# Shaping a minibinder for UPF0311 protein AMIS_56570

A tryptophan lies on the strands that form this site on UPF0311 protein AMIS_56570, an Actinomycetes protein, among hydrophobic side chains, glycines and charged residues. A 92-residue minibinder meets it with two helices. Every structure and binding outcome here is computed, not measured.

Target sequence: MLELPDPRLALAFEARVDVAASLDIGDGLQFTPITGGTVSGPRLSGRVLAGGGDWSTTRGQVTALDAHYLLEADDGAVIDIRNRGFWRASPEVEARVEAGEDLPETHYYYRTSPVFSTSAPDHAWLASTVFVGLARGERGQVCIRFFEVL

Starting binder: SEKEARMAQLQGRDGELAIPRNALKGERDPLQGQFVAAYWQLQAAPEEETERKAALRALLQSLKKQRKPVQKKLNPVEDKMDAVAAQMAALN

In silico complex, binder last:
């Protein structure tokens, strides 16, 4: 009988996503504009384009994330990213983050599962690879490392 | 078994609730897309275009108001789905 292996992950790239102040939409929903940023790593380098945002919905202590924005690779190719995930933390940790404290990622759960789309042949592998994202919030920025599932 | 029959009932209930949940998200999501577009149009508008900027701010508020009743219908559906998920988790 064949058994499925344990997952193996490899770092593909890191995005440092610049954000503006969140807008409170109501009923636990916020919109956080994405204003730019950088992409660096072994499989992709470039920048985050302004013009998208993250729709986050909080129900209880869980926030569902739904970011949609564009990346531009160093070769000029444009890559669409839809990055869904979850944030969850204790009320104490939430209060510290709201007060502007930078906490190590071990204090909360901040994980994503991005989907990429592009017409650029050199980057087509993004659209046919499964990724996980491990994120940390910092002052005015979200830092996300994207790992491909091997 | 009794447990397997109960799980199948809960899975069926989850699927039934997903239909209105998805339909309501289909109403809400375009409003959120329009909000994003209007937000960035407002940020890009020249300072002197005061009437256009005022109209964009009014549009943003209108989109928030249109979204609210859709979310109000969606919330109880999502609450029921959370309860079904909790019951399924309790069986395992």
């Amino acid at each position: 009988m064949l058994e499925l292996p344990d997952p193996r992950l490899a770092l593909a790239f890191e995005a440092r996503v610049d954000v503006a102040a969140s807008l409170d939409i109501g009923d636990g929903l916020q919109f956080t504009p994405i204003t730019g940023g950088t992409v660096s790593g072994p499989r992709l380098s470039g920048r985050v384009l302004a013009g998208g945002g993250d729709w986050s919905t909080t129900r209880g202590q869980v926030t569902a994330l739904d970011a949609h924005y564009l990346l531009e690779a160093d070769d000029g190719a444009v890559i669409d990213i839809r990055n869904r995930g979850f944030w969850r933390a204790s009320p104490e940790v939430e209060a510290r983050v709201e007060a502007g404290e930078d906490l190590p990622e071990t204090h909360y759960y901040y994980r994503t599962s991005p989907v990429f789309s592009t017409s650029a042949p050199d980057h087509a592998w993004l659209a046919s690879t499964v990724f996980v994202g491990l994120a940390r919030g910092e002052r005015g920025q979200v830092c996300i490392r994207f790992f491909e599932v091997l | 078994s009794e447990k397997e029959a109960r799980m199948a009932q809960l899975q069926g209930r989850d699927g039934e609730l997903a239909i209105p949940r998805n339909a309501l998200k289909g109403e809400r999501d375009p409003l959120q897309g329009q909000f994003v577009a209007a937000y960035w149009q407002l940020q890009a508008a020249p300072e002197e275009e005061t009437e256009r900027k005022a109209a964009l701010r009014a549009l943003l508020q209108s989109l928030k108001k249109q979204r609210k009743p859709v979310q109000k219908k969606l919330n109880p559906v999502e609450d029921k789905m959370d309860a079904v998920a909790a019951q399924m988790a309790a069986l395992n």

Each candidate alters the incumbent, the best design so far, and all changes are in the binder.

## 1. Q32L and F35L

On helix 1, Gln32 rests against target Trp55, and Phe35 against target Leu23, Ile25, Phe31 and Trp55. Is a colleague right to expect weaker binding from Q32L with F35L?

No, predicted binding is comparable, and the incumbent stays. Leu32 reaches target Ile25 as well as Trp55, while Leu35 only grazes Leu23 and Ile25. Gains elsewhere, including a salt bridge from binder Arg67 to target Asp27, may offset the lost ring.

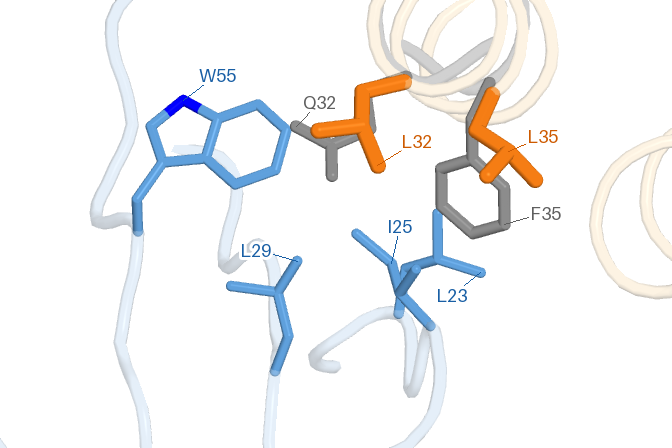
Q32L and F35L near target Leu23, Ile25, Leu29 and Trp55, with the old binder overlaid on the new pose (old side chains gray, new orange, target blue). Throughout, dashed lines are the polar contacts of just the one model drawn; some don't hold up in repeat predictions, and the text doesn't count them.

## 2. F35Q and R67E

Phe35 covers that hydrophobic patch, and Arg67 on helix 2 leans on target Leu29. Does predicted binding drop with F35Q and R67E?

Yes, sharply, and both are discarded. No reliable pose emerges. A polar amide may suit the patch poorly, and Glu67 may repel target Asp27, but the effects cannot be separated.

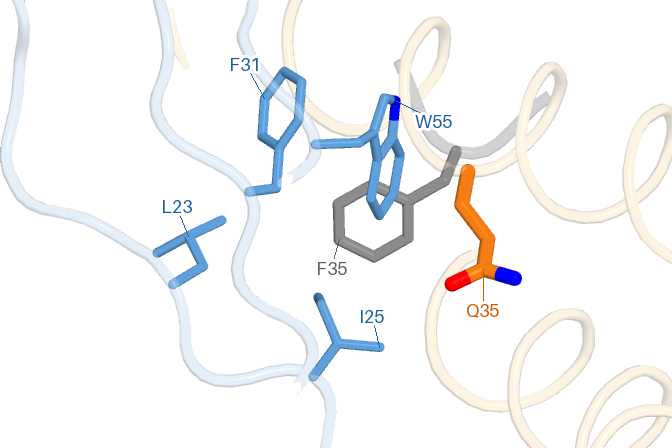
F35Q overlaid on the earlier pose, with target Leu23, Ile25, Phe31 and Trp55.

## 3. K68Q

Lys68 on helix 2 just brushes target Asp27. Is the K68Q candidate predicted to bind more tightly?

No, it is essentially unchanged, so Lys68 stays. Gln68 makes no lasting contact, suggesting that the lysine contributes little here.

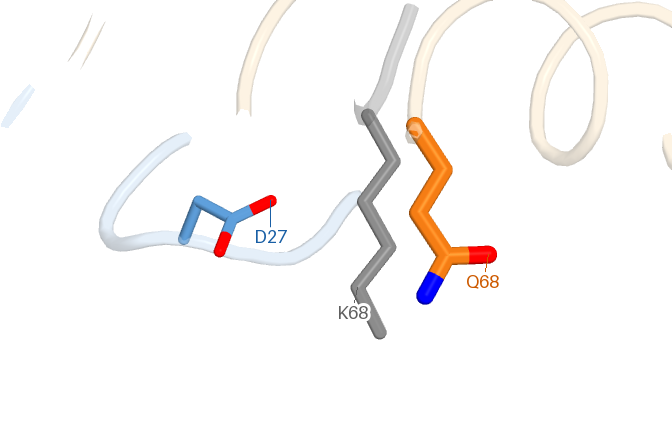
K68Q beside target Asp27.

## 4. D29E

Asp29 on helix 1 has no stable contact with the target. Does D29E make a stronger binder in the model?

Yes, and it becomes the incumbent. Glu29 forms a salt bridge with target Arg82, probably because its extra methylene brings the same charge within reach.

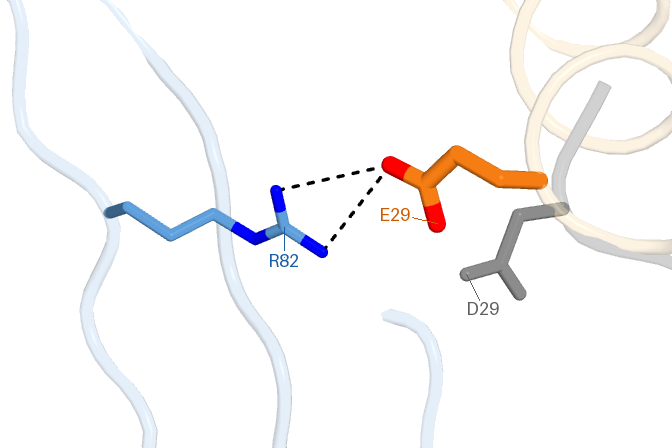
D29E with target Arg82.

## 5. Q32N

Gln32 lies against target Trp55. How would predicted binding shift with Q32N?

It strengthens, and the change is kept. The shorter amide still touches Trp55, while binder Asn75 and Glu78 now pack against target Arg59. The helices may settle better, though the local contact does not explain the gain.

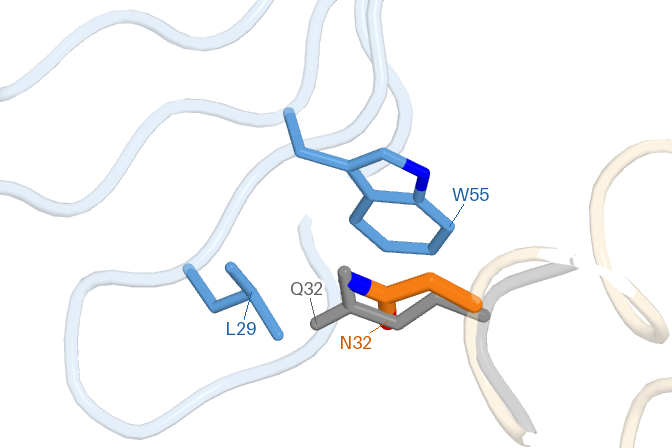
Q32N near target Leu29 and Trp55.

## 6. V36T and P76K

Val36 on helix 1 touches target Phe31 and Trp55; Pro76 on helix 2 has no regular partner. What is the computed verdict on V36T with P76K?

Favourable: predicted binding improves, and both carry forward. Thr36 packs against target Phe31 and Gly52 and hydrogen-bonds to Trp55, while binder Arg28 gains a hydrogen bond to target Thr57. Threonine offers a hydroxyl in a valine-like shape, but Lys76, though it makes no steady contact, could help by replacing a helix-straining proline.

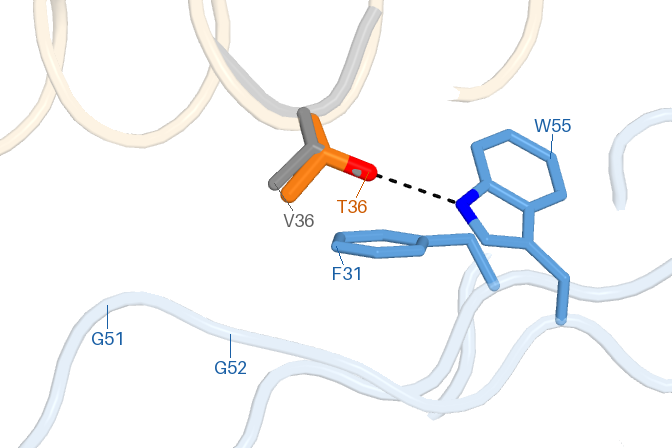
V36T among target Phe31, Gly51, Gly52 and Trp55.

## 7. K64V and E78L

On helix 2, Lys64 skims target Asp24 and Ile25, and Glu78 forms a salt bridge with target Arg59. Would a colleague be right that K64V with E78L lowers predicted binding?

No, it is comparable, and neither is adopted. Val64 packs against target Ile25; Leu78 loses the salt bridge but retains packing and a backbone hydrogen bond with Arg59. Hydrophobic contact may compensate for the missing charge.

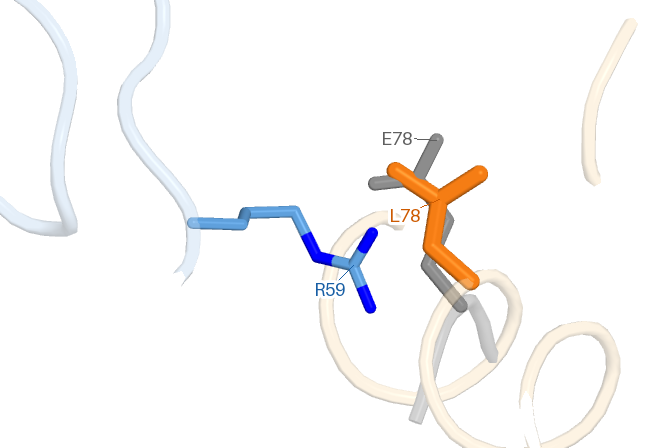
E78L beside target Arg59.

## 8. K72E

Lys72 on helix 2 makes a salt bridge with target Asp27. Does K72E reduce predicted binding?

No, it holds steady, and the incumbent remains. Glu72 puts like charges close together, but binder Arg67 picks up a salt bridge with Asp27, perhaps cancelling the cost.

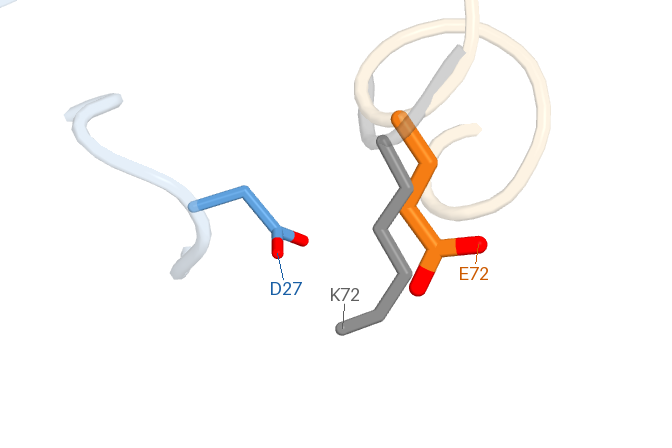
K72E beside target Asp27.

## 9. E29D

Glu29 pairs with target Arg82 while lying near target Asp66, another acid. Does E29D give tighter binding in the model?

No, predicted binding weakens, so Glu29 stays. Aspartate loses the salt bridge yet remains near Asp66, supporting the idea that this position needs reach as well as charge.

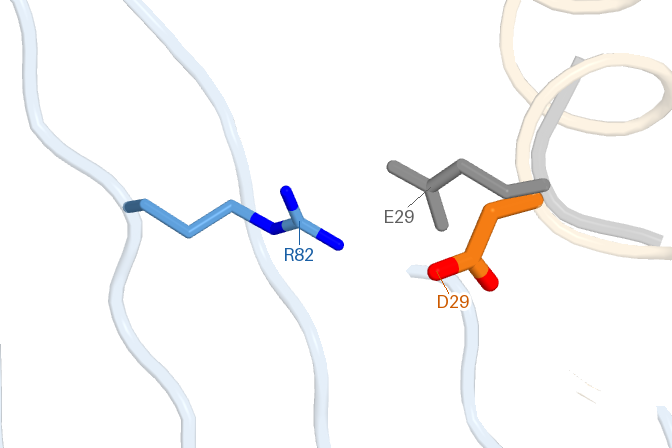
E29D with target Arg82.

## 10. P69R and A83P

Neither Pro69 nor Ala83, both on helix 2, touches the target consistently. Is the candidate with P69R and A83P a stronger predicted binder?

Yes, and it takes over as incumbent. Neither new residue makes steady contact, but binder Glu29 adds a salt bridge to target Arg84, Lys68 meets target Asp27, and Gln71 meets target Leu29. Some contacts vanish, including the bridge from binder Lys72 to Asp27. Moving a proline may reshape the helix, though neither change can be credited alone.

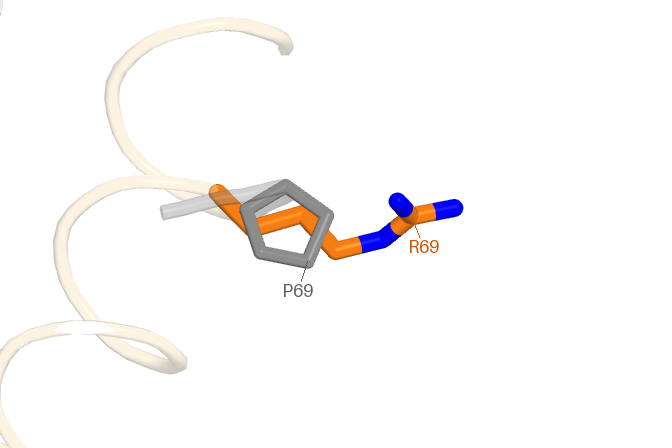
P69R, with no target residue close enough to show.

## 11. Y39E

Tyr39 on helix 1 lies across target Leu23, Phe31 and Pro33. What would Y39E do to predicted binding?

It weakens greatly, and Tyr39 is retained. The model finds no dependable pose, probably because a carboxylate cannot replace a broad ring on this nonpolar surface.

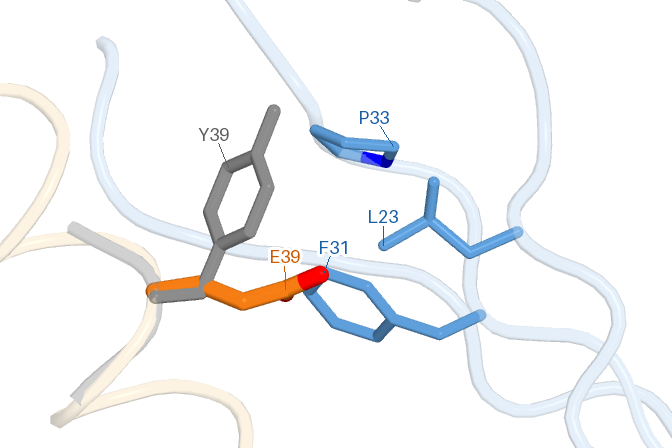
Y39E overlaid on the earlier pose, with target Leu23, Phe31 and Pro33.

## 12. Q71R

Gln71 on helix 2 nestles against target Asp27 and Leu29. What is the model's verdict on Q71R?

Very unfavourable: predicted binding falls steeply, and Gln71 stays. The candidate cannot be placed with confidence. Although Asp27 offers an opposite charge, arginine may be too long for this spot.

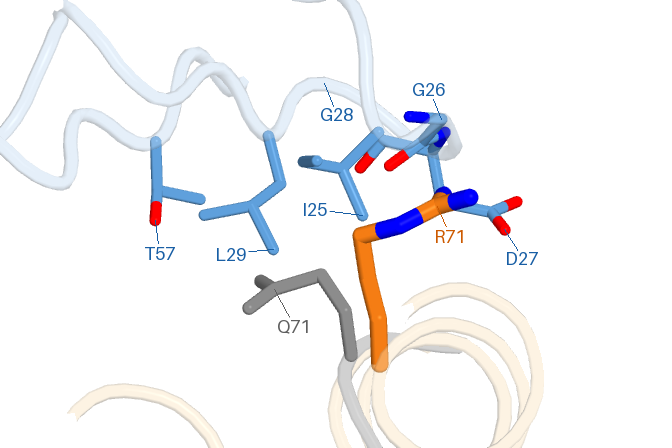
Q71R overlaid on the earlier pose, near target Ile25, Asp27, Leu29 and Thr57.

## 13. E78Y and D82E

Binder Glu78 and Asp82, on helix 2, both form salt bridges with target Arg59. Is a colleague's forecast of poorer binding with E78Y and D82E borne out?

No, predicted binding is similar, and the incumbent stands. Tyr78 packs against Arg59 and Glu82 preserves a bridge, though binder Glu29 loses target Arg84. The neighbouring acids seem to make the charge at 78 dispensable.

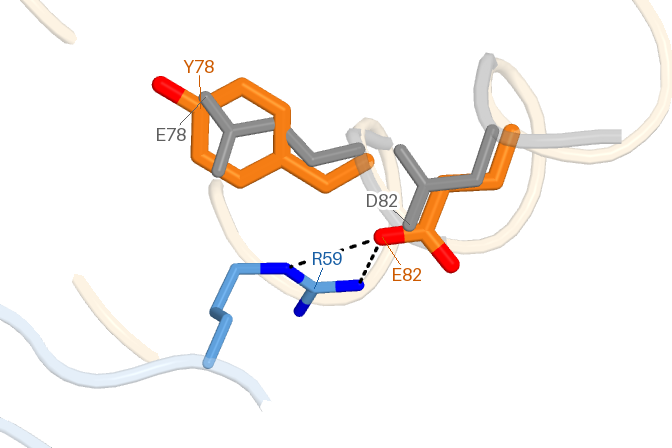
E78Y and D82E around target Arg59.

## 14. F35A and D82Q

Phe35 sits on the hydrophobic patch beside target Trp55, and binder Asp82 pairs with target Arg59. Does computed binding fall with F35A and D82Q?

Yes, a long way, and both are dropped. No trustworthy pose remains. Alanine probably leaves the patch uncovered, although the lost charge may also matter.

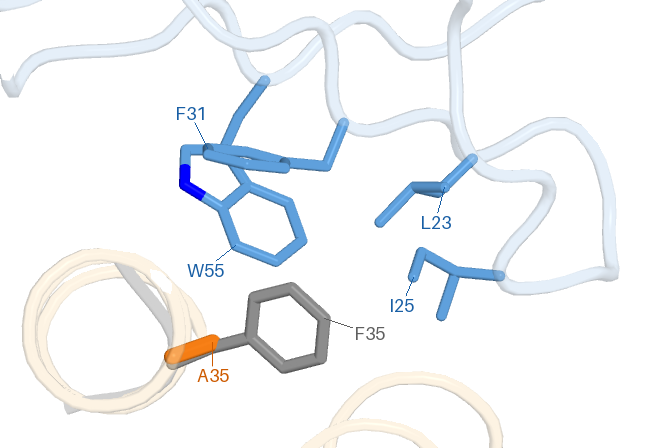
F35A overlaid on the earlier pose, with target Leu23, Ile25, Phe31 and Trp55.

## 15. F35I and K68Y

Phe35 contacts target Leu23, Ile25, Phe31 and Trp55, while Lys68 now rests on target Asp27. Do F35I and K68Y tighten predicted binding?

No, it is far weaker, with an uncertain pose, and neither is kept. Leucine was tolerated at 35 alongside Q32L, so isoleucine's branching near the backbone may fit badly, or Tyr68 may crowd the Asp27 loop.

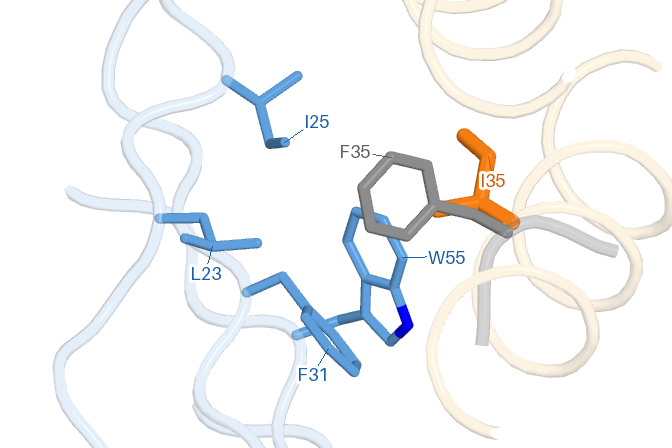
F35I overlaid on the earlier pose, with target Leu23, Ile25, Phe31 and Trp55.

## What does this target want from a binder?

The best design is candidate 10, carrying D29E, Q32N, V36T, P69R, P76K and A83P. It is predicted to bind far better than the start, with a confidently modelled interface.

Final binder: SEKEARMAQLQGRDGELAIPRNALKGEREPLNGQFTAAYWQLQAAPEEETERKAALRALLQSLKKQRKRVQKKLNKVEDKMDPVAAQMAALN

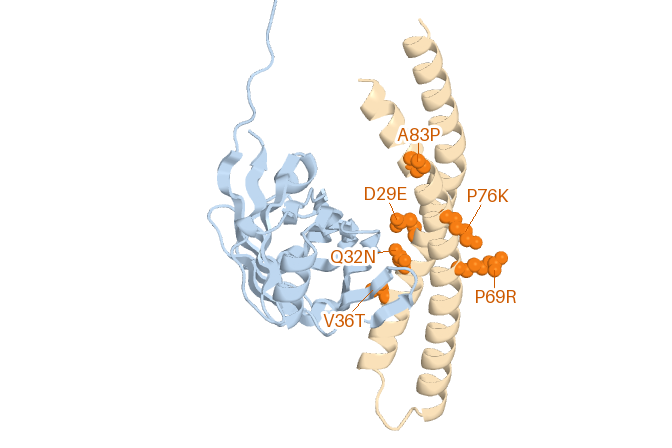
The final complex, with the target pale blue, the binder pale orange and changed side chains as orange spheres.

The predictions favor an aromatic core on helix 1, with Phe35 and Tyr39 covering the target surface around Leu23 and Phe31. Binder Trp40, never varied, packs by target Pro33 and hydrogen-bonds to the backbone of Gly51 and Gly52. Beside target Trp55, the preferred design has compact polar residues, Asn32 and Thr36.

At the edges, the predictions favor glutamate at binder position 29, long enough to reach target Arg82 and Arg84, and glutamine at 71 against the Asp27 loop. Binder Glu78, Asp79 and Asp82 surround target Arg59, with 78 also accepting leucine or tyrosine in paired changes.

The models argue against shortening Glu29, or putting an acid at 39 or arginine at 71. Glutamine, alanine and isoleucine at 35 also look risky, though each is tested only alongside another change.